Mutations in a nanobody against an Ldh family oxidoreductase

The target, a bacterial Ldh family oxidoreductase or possibly one domain of it: MAPGRINLSVAEARELAESALRGVGFDDGEARIIADHVVDAALCGYEYSGLAKILNILESEHFKLPRRPIKVLRETDVSVAFDGGNNVGMLSLFYASEATIKKAAAHGIALVSVTDAWMSGRSAYYVEMIANAGLVAIHTAASSRLVAPLGGVRRCSARIQ

The starting nanobody (VHH): QVQLVESGGGLVQPRGSLRLSCAASGFIFSINPMSWYRQAPGKEREMVSTIYTYLGDTNYSDSVKGRFTISRDNAKNTVYLHMNSLKPEDTAVYYCNANLRYGNPWGQGTQVTVSS

Modelled complex:
Amino acid sequence: MAPGRINLSVAEARELAESALRGVGFDDGEARIIADHVVDAALCGYEYSGLAKILNILESEHFKLPRRPIKVLRETDVSVAFDGGNNVGMLSLFYASEATIKKAAAHGIALVSVTDAWMSGRSAYYVEMIANAGLVAIHTAASSRLVAPLGGVRRCSARIQ
Amino acid sequence: QVQLVESGGGLVQPRGSLRLSCAASGFIFSINPMSWYRQAPGKEREMVSTIYTYLGDTNYSDSVKGRFTISRDNAKNTVYLHMNSLKPEDTAVYYCNANLRYGNPWGQGTQVTVSS
């Protein structure tokens, strides 16, 4: 056993992540969305623990500024532009992915954008959401302050204890 | 393991109402879209309604808009379909479906029969 490491089940890691997020002001729904993302990224080999990603959230200059509600700025039959409201991108892009699925299901194609968001996490998470709905997805991201790391494709294989 | 269990079907008269329930377990309910589908004998399964996580956003097929309402109770891990103004063409087996990133599990269905 390596010093300074603790083994957690997936369920324990998720509950710890959700509790930490609630402790810093996210509501239950927000905490579940963000926690699912960070735990999933750990299972895919990005990290062993969701807490490290949560600490990055707390340390971000963006977290220190006020949040506004995530809002639709413009919408057409085949597009939505969201104001991310200085929310964590793992939250706003989750909602944007749902909007993409809804629009594409209704109209065959969708283009959805999010502005004023930071820390979008693992980009494949959103592509997987959309692909499992039977759609083909292209996800791109630009950040004025961060370049989202594109990790190599990794198999999502992890031991569940 | 993922389980979806539908209930609340039955025989009802035209213009009547029913509420279907789908109890879910084995996945994080509150962050996944939930859908109702239906299949009449000899027809393909068709989408009826979907509920998403963003602000409770919903989608309905044209054939049920204004008559059916989808809702969810995250505390009970349950999605509902409130069916009003029922018509004989609503007769079908109704299925609950979860659109998970790693699969699309289905329930076993509940029969709704609207007498003609």

The site is mostly helical. On the target, E98 and K102 lie along a helix with F94 and Y95 and face the nanobody's CDR2. Target D40, Y125, E128, M129 and N132 meet CDR3, while R14, R32, I33 and D36 meet CDR1. Numbering is sequential along each chain and follows no antibody scheme.

All structures and binding outcomes here are predictions, with no experiment behind them. Each step makes a mutation in the incumbent, the best nanobody so far, and is judged against it.

With R101G in CDR3, predicted binding deteriorates sharply versus the starting design. The binder's arginine forms salt bridges with target D40 and E128 and lies against Y125, E128 and M129, although the target's positive R122 is close by. Glycine offers neither charge nor a side chain to pack, and it loosens the backbone. The variant has no reliable bound model, so these losses are likely causes that cannot be told apart. R101 stays.

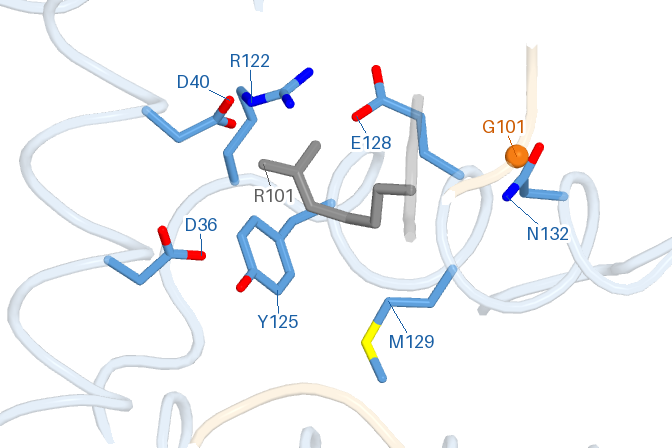
R101G laid onto the earlier pose near target D40, Y125, E128 and M129, with the old side chain gray, the new residue orange and target residues blue. The close-ups each come from a single predicted structure, whose polar contacts are dashed; the text follows the consensus of the predictions, so the two can differ.

As far as predicted binding goes, R101F is highly detrimental. Phenylalanine could in principle cover target Y125 and M129, but it cannot replace the salt bridges to D40 and E128. No convincing complex emerges, which suggests that bulk alone is not enough at this acidic patch. The incumbent is unchanged.

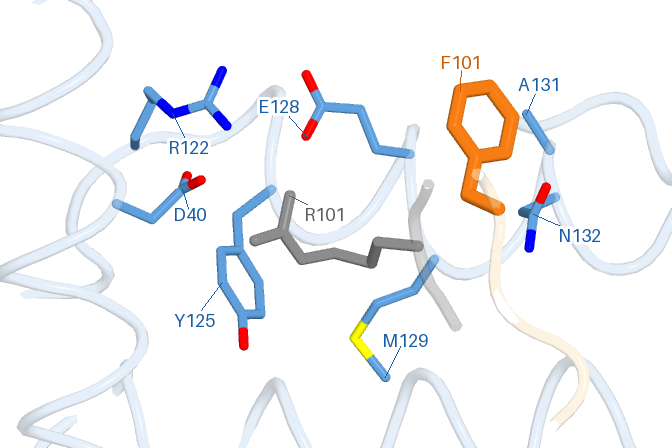
R101F laid onto the earlier pose near target D40, Y125, E128 and M129.

The computed affinity of the T53V variant comes out ahead of the incumbent's. In CDR2, the threonine rests against target F94 and E98 and hydrogen bonds to E98 through both side chain and backbone. Valine, of nearly the same shape, keeps the packing and the backbone bond while giving up the hydroxyl. Binder G103 and N104 also lose their hydrogen bonds to target N132. The contacts alone do not explain the gain, though a methyl group may suit the neighboring F94 ring better than a hydroxyl does. T53V is carried forward.

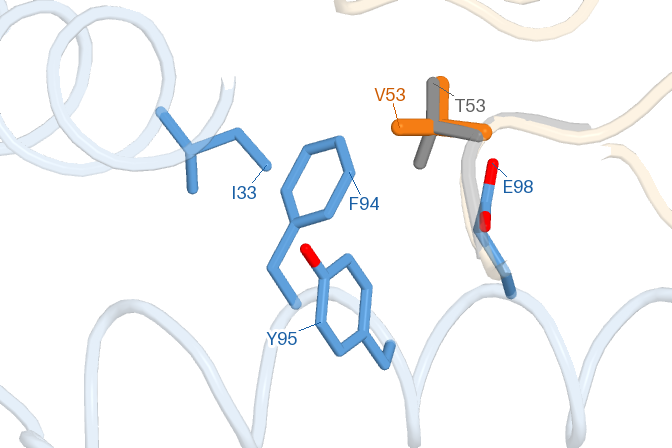
T53V beside target F94, Y95 and E98.

For Y52E, also in CDR2, predicted binding goes down steeply. The tyrosine lies against target E98 and K102, whose side chains have nonpolar stretches that a ring can cover. Glutamate might pair with K102, but it removes the ring and brings a negative charge toward E98. Either could be responsible, as the variant's placement is too uncertain to read. Y52 is retained.

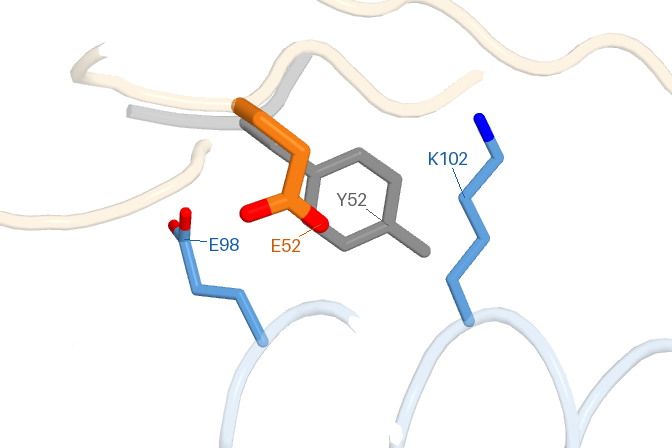
Y52E laid onto the earlier pose near target E98 and K102.

Swapped into the incumbent, P33E severely impairs modelled binding. This CDR1 proline only grazes target E98, so little direct contact is at stake, yet the variant finds no dependable position on the target. Repulsion from E98 is conceivable, as is the loss of a backbone restraint that proline provides. The mutation is dropped.

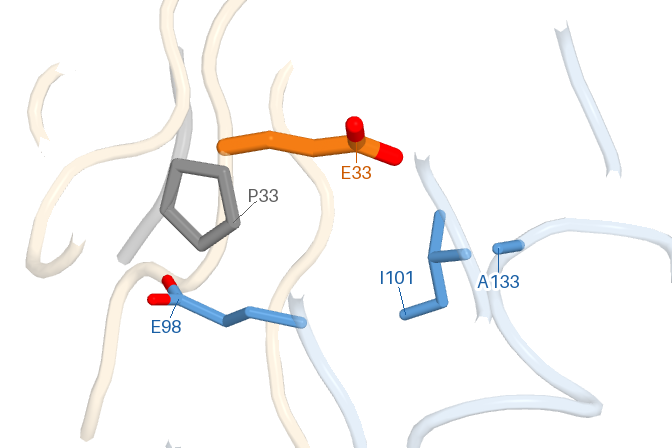
P33E with target E98, I101 and A133.

The Y54L variant is expected to bind less strongly. The CDR2 tyrosine hydrogen bonds to the backbone of target I70, in a loop, and packs against F82 and Y95. Leucine keeps the backbone bond to E98 and touches F94 and Y95, but loses I70 and F82. Binder G103 regains its bond to target N132, which is not enough to compensate. The tyrosine's reach and hydroxyl seem to matter, and it stays.

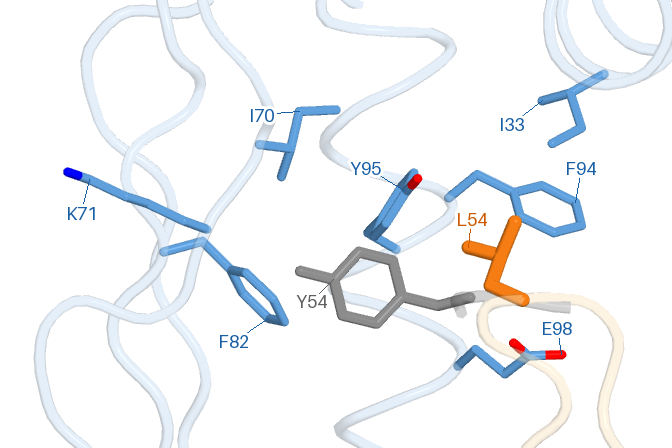
Y54L among target I70, F82, F94, Y95 and E98.

With P33K, predicted binding deteriorates sharply. Lysine could in principle turn the proline's slight contact with target E98 into a salt bridge, but no credible bound arrangement appears. Since both charges fare badly here, repulsion from E98 cannot be the whole explanation. Loop shape or limited space fits better. The incumbent stands.

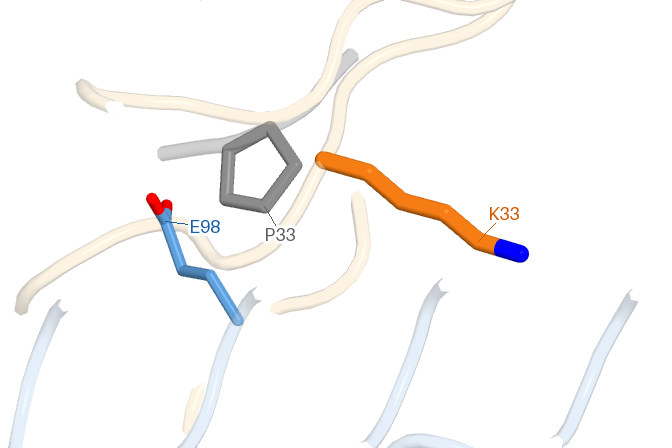
P33K near target E98.

For binding to the target, R101L is computed to be highly detrimental. In the current incumbent, the arginine's salt bridges extend to target D36 as well as D40 and E128. Leucine can imitate some of the nonpolar stem that lies on Y125 and M129, but has no charged tip for those carboxylates. The complex again cannot be modelled with confidence, and arginine remains.

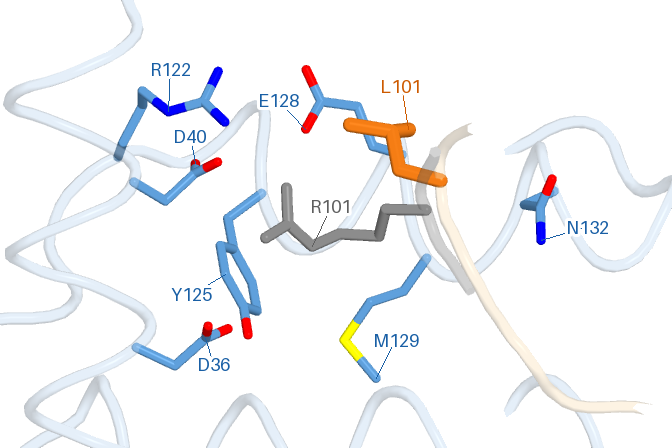
R101L laid onto the earlier pose near target D36, D40, Y125, E128 and M129.

Set against the incumbent, the predicted affinity of Y102R comes out ahead. This CDR3 tyrosine hydrogen bonds to target D40 and E128, whereas the arginine forms a salt bridge with D40. The acidic patch appears able to take another positive charge beside binder R101, and an ion pair plausibly gains more there than a neutral hydroxyl. Y102R joins T53V in the incumbent.

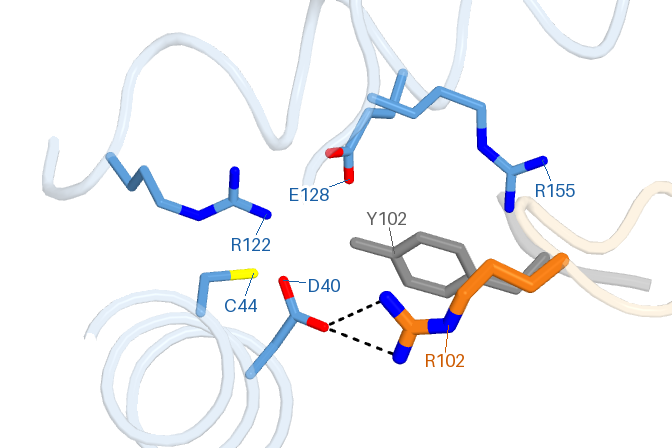
Y102R with target D40, C44, R122 and E128.

For V53I, predicted binding stays about where it is. Isoleucine preserves valine's packing against target F94 and E98 and its backbone hydrogen bond to E98. Both residues are nonpolar and branch next to the backbone, and the extra carbon seems to fit without finding a new partner. The incumbent keeps valine.

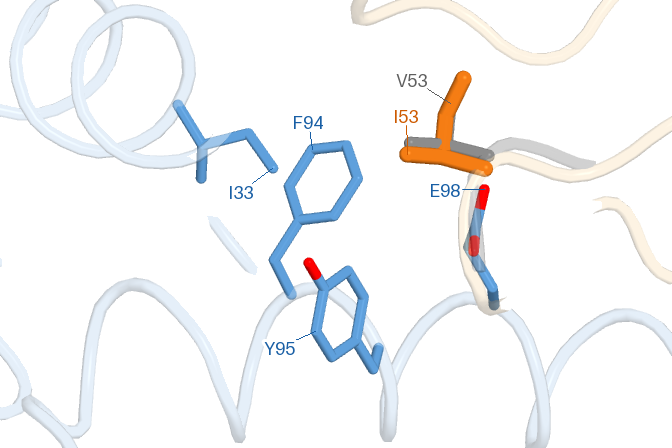
V53I beside target F94, Y95 and E98.

Introduced into the incumbent, Y52F boosts modelled binding. Phenylalanine still covers target E98 and K102 and now touches I101 too. Nearby, binder D57 and N59 gain packing against K102. Removing the hydroxyl may let the ring and its neighbors settle closer to the helix. Together with Y52E, this suggests that the position needs nonpolar surface more than a polar group. Y52F is adopted.

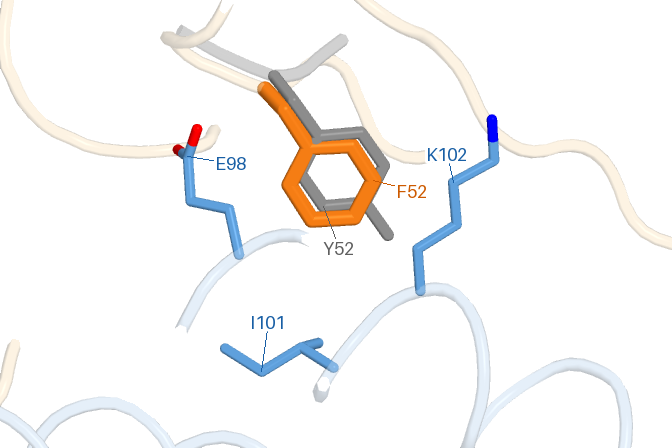
Y52F with target E98, I101 and K102.

The P33V variant is predicted to bind far less strongly. Valine is uncharged and close to proline in size, yet it too yields no trustworthy complex. Proline's faint contact with target E98 cannot account for this. The simplest inference covering glutamate, lysine and valine is that proline holds CDR1 in a shape the interface depends on. P33 stays.

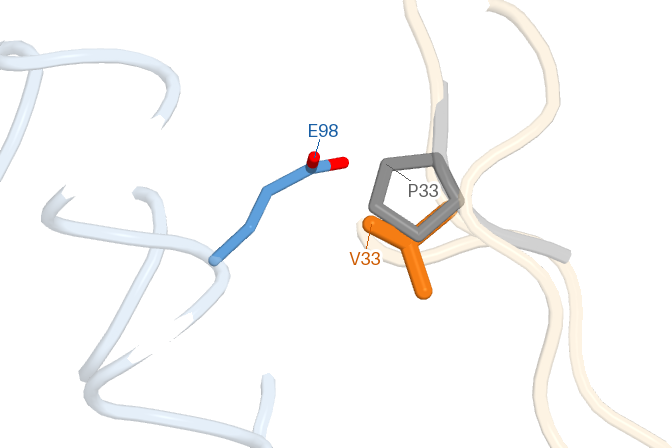
P33V laid onto the earlier pose near target E98.

With Y54K, computed binding deteriorates versus the incumbent. Lysine retains only the backbone hydrogen bond to target E98, losing the tyrosine's bond to I70 and its packing on F82 and Y95. It forms no salt bridge with E98 in exchange. As with leucine, the loss is consistent with a spot that suits a ring ending in a hydrogen-bonding group. Tyrosine is kept.

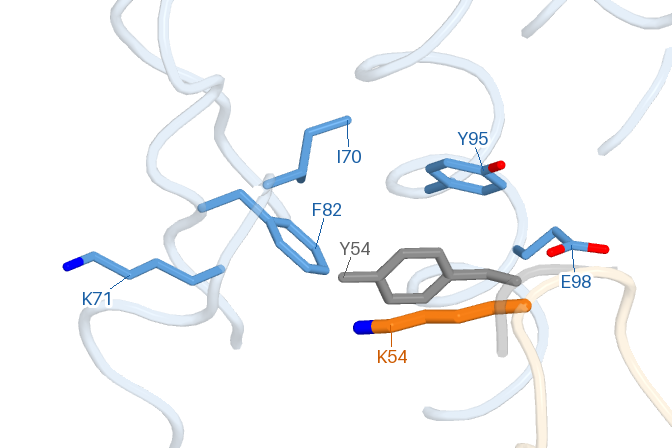
Y54K among target I70, F82, Y95 and E98.

In terms of predicted binding, V53H is strongly detrimental. Histidine still touches target F94 and keeps the backbone bond to E98, but no longer packs against E98. That is a small change in contacts for so large a drop. A flat, polar ring may fit poorly in a space that accepts the branched threonine, valine and isoleucine. V53 remains.

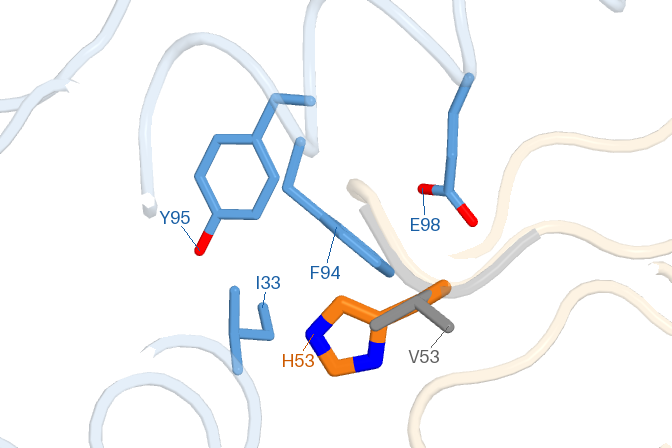
V53H beside target F94, Y95 and E98.

The modelled affinity of R101W comes out far behind the incumbent's. Tryptophan gives up the salt bridges to target D36, D40 and E128 and the packing on Y125, E128 and M129. It instead lies against N132 and hydrogen bonds to it through the backbone. The damage spreads: binder R102 loses the salt bridge it makes to target E128 in the incumbent, along with its proximity to R122, and binder D57 stops packing on K102. Every replacement tried at 101 lacks the positive charge, which is probably central to anchoring CDR3. Arginine stays.

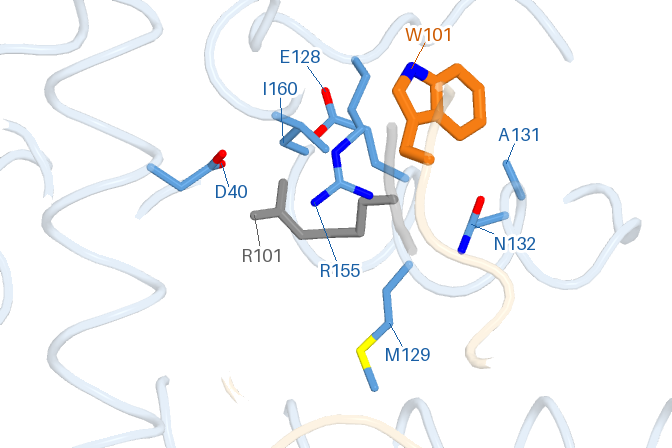
R101W with target D40, E128, M129 and N132.

For N59Y, at the end of CDR2, predicted binding goes up. The asparagine packs against target K102. Tyrosine trades that contact for a place farther along the helix, lying on A105 and A106 and hydrogen bonding to the backbone of A105. Small alanine side chains presumably let a ring approach the helix closely. Binder Y54 loses its contact with target F82, but the balance is favorable and N59Y is carried forward.

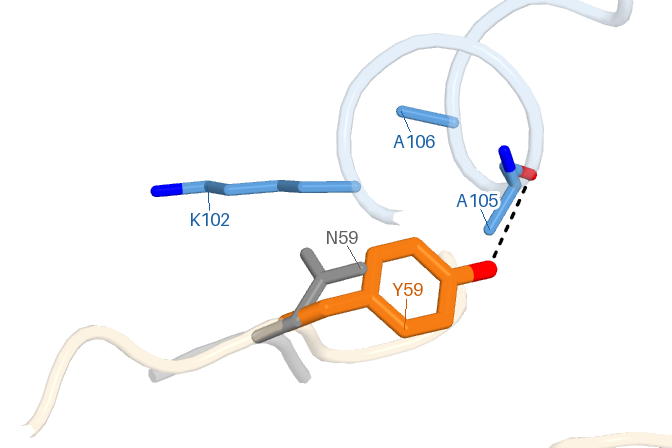
N59Y with target K102, A105 and A106.

The best design overall combines Y52F, T53V, N59Y and Y102R. It is predicted to bind far better than the start, and its interface is modelled with confidence.

Its sequence: QVQLVESGGGLVQPRGSLRLSCAASGFIFSINPMSWYRQAPGKEREMVSTIFVYLGDTYYSDSVKGRFTISRDNAKNTVYLHMNSLKPEDTAVYYCNANLRRGNPWGQGTQVTVSS

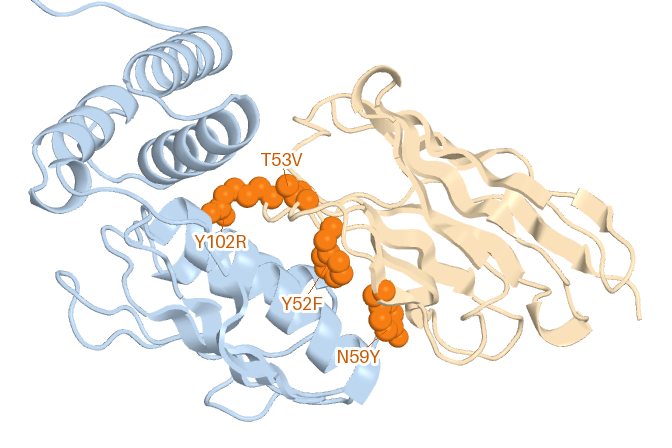
The final complex, with the target pale blue, the nanobody pale orange and the side chains that differ from the start as orange spheres.

Against this target, the predictions favor positive charge in CDR3. Binder R101 pairs with target D36, D40 and E128 while packing on Y125 and M129, and R102 adds salt bridges to D40 and E128. Target R122 is near both, but its like charge appears tolerable. Glycine and nonpolar or aromatic substitutes at 101 are best avoided.

In CDR2, the predictions favor close nonpolar packing along the target helix, even over the charged E98 and K102. That means phenylalanine at 52, valine or isoleucine at 53 against target F94, and tyrosines at 54 and 59, whose rings pack while their hydroxyls reach the target backbone at I70 and A105. They disfavor glutamate at 52, histidine at 53, and leucine or lysine at 54.

In CDR1, the predictions favor keeping P33 despite its minimal contact. Binder I28 and I31 also pack on the target, D57 and T58 hold target K102, and N99 and L100 meet target N132, but these positions are not varied, so their preferences remain open.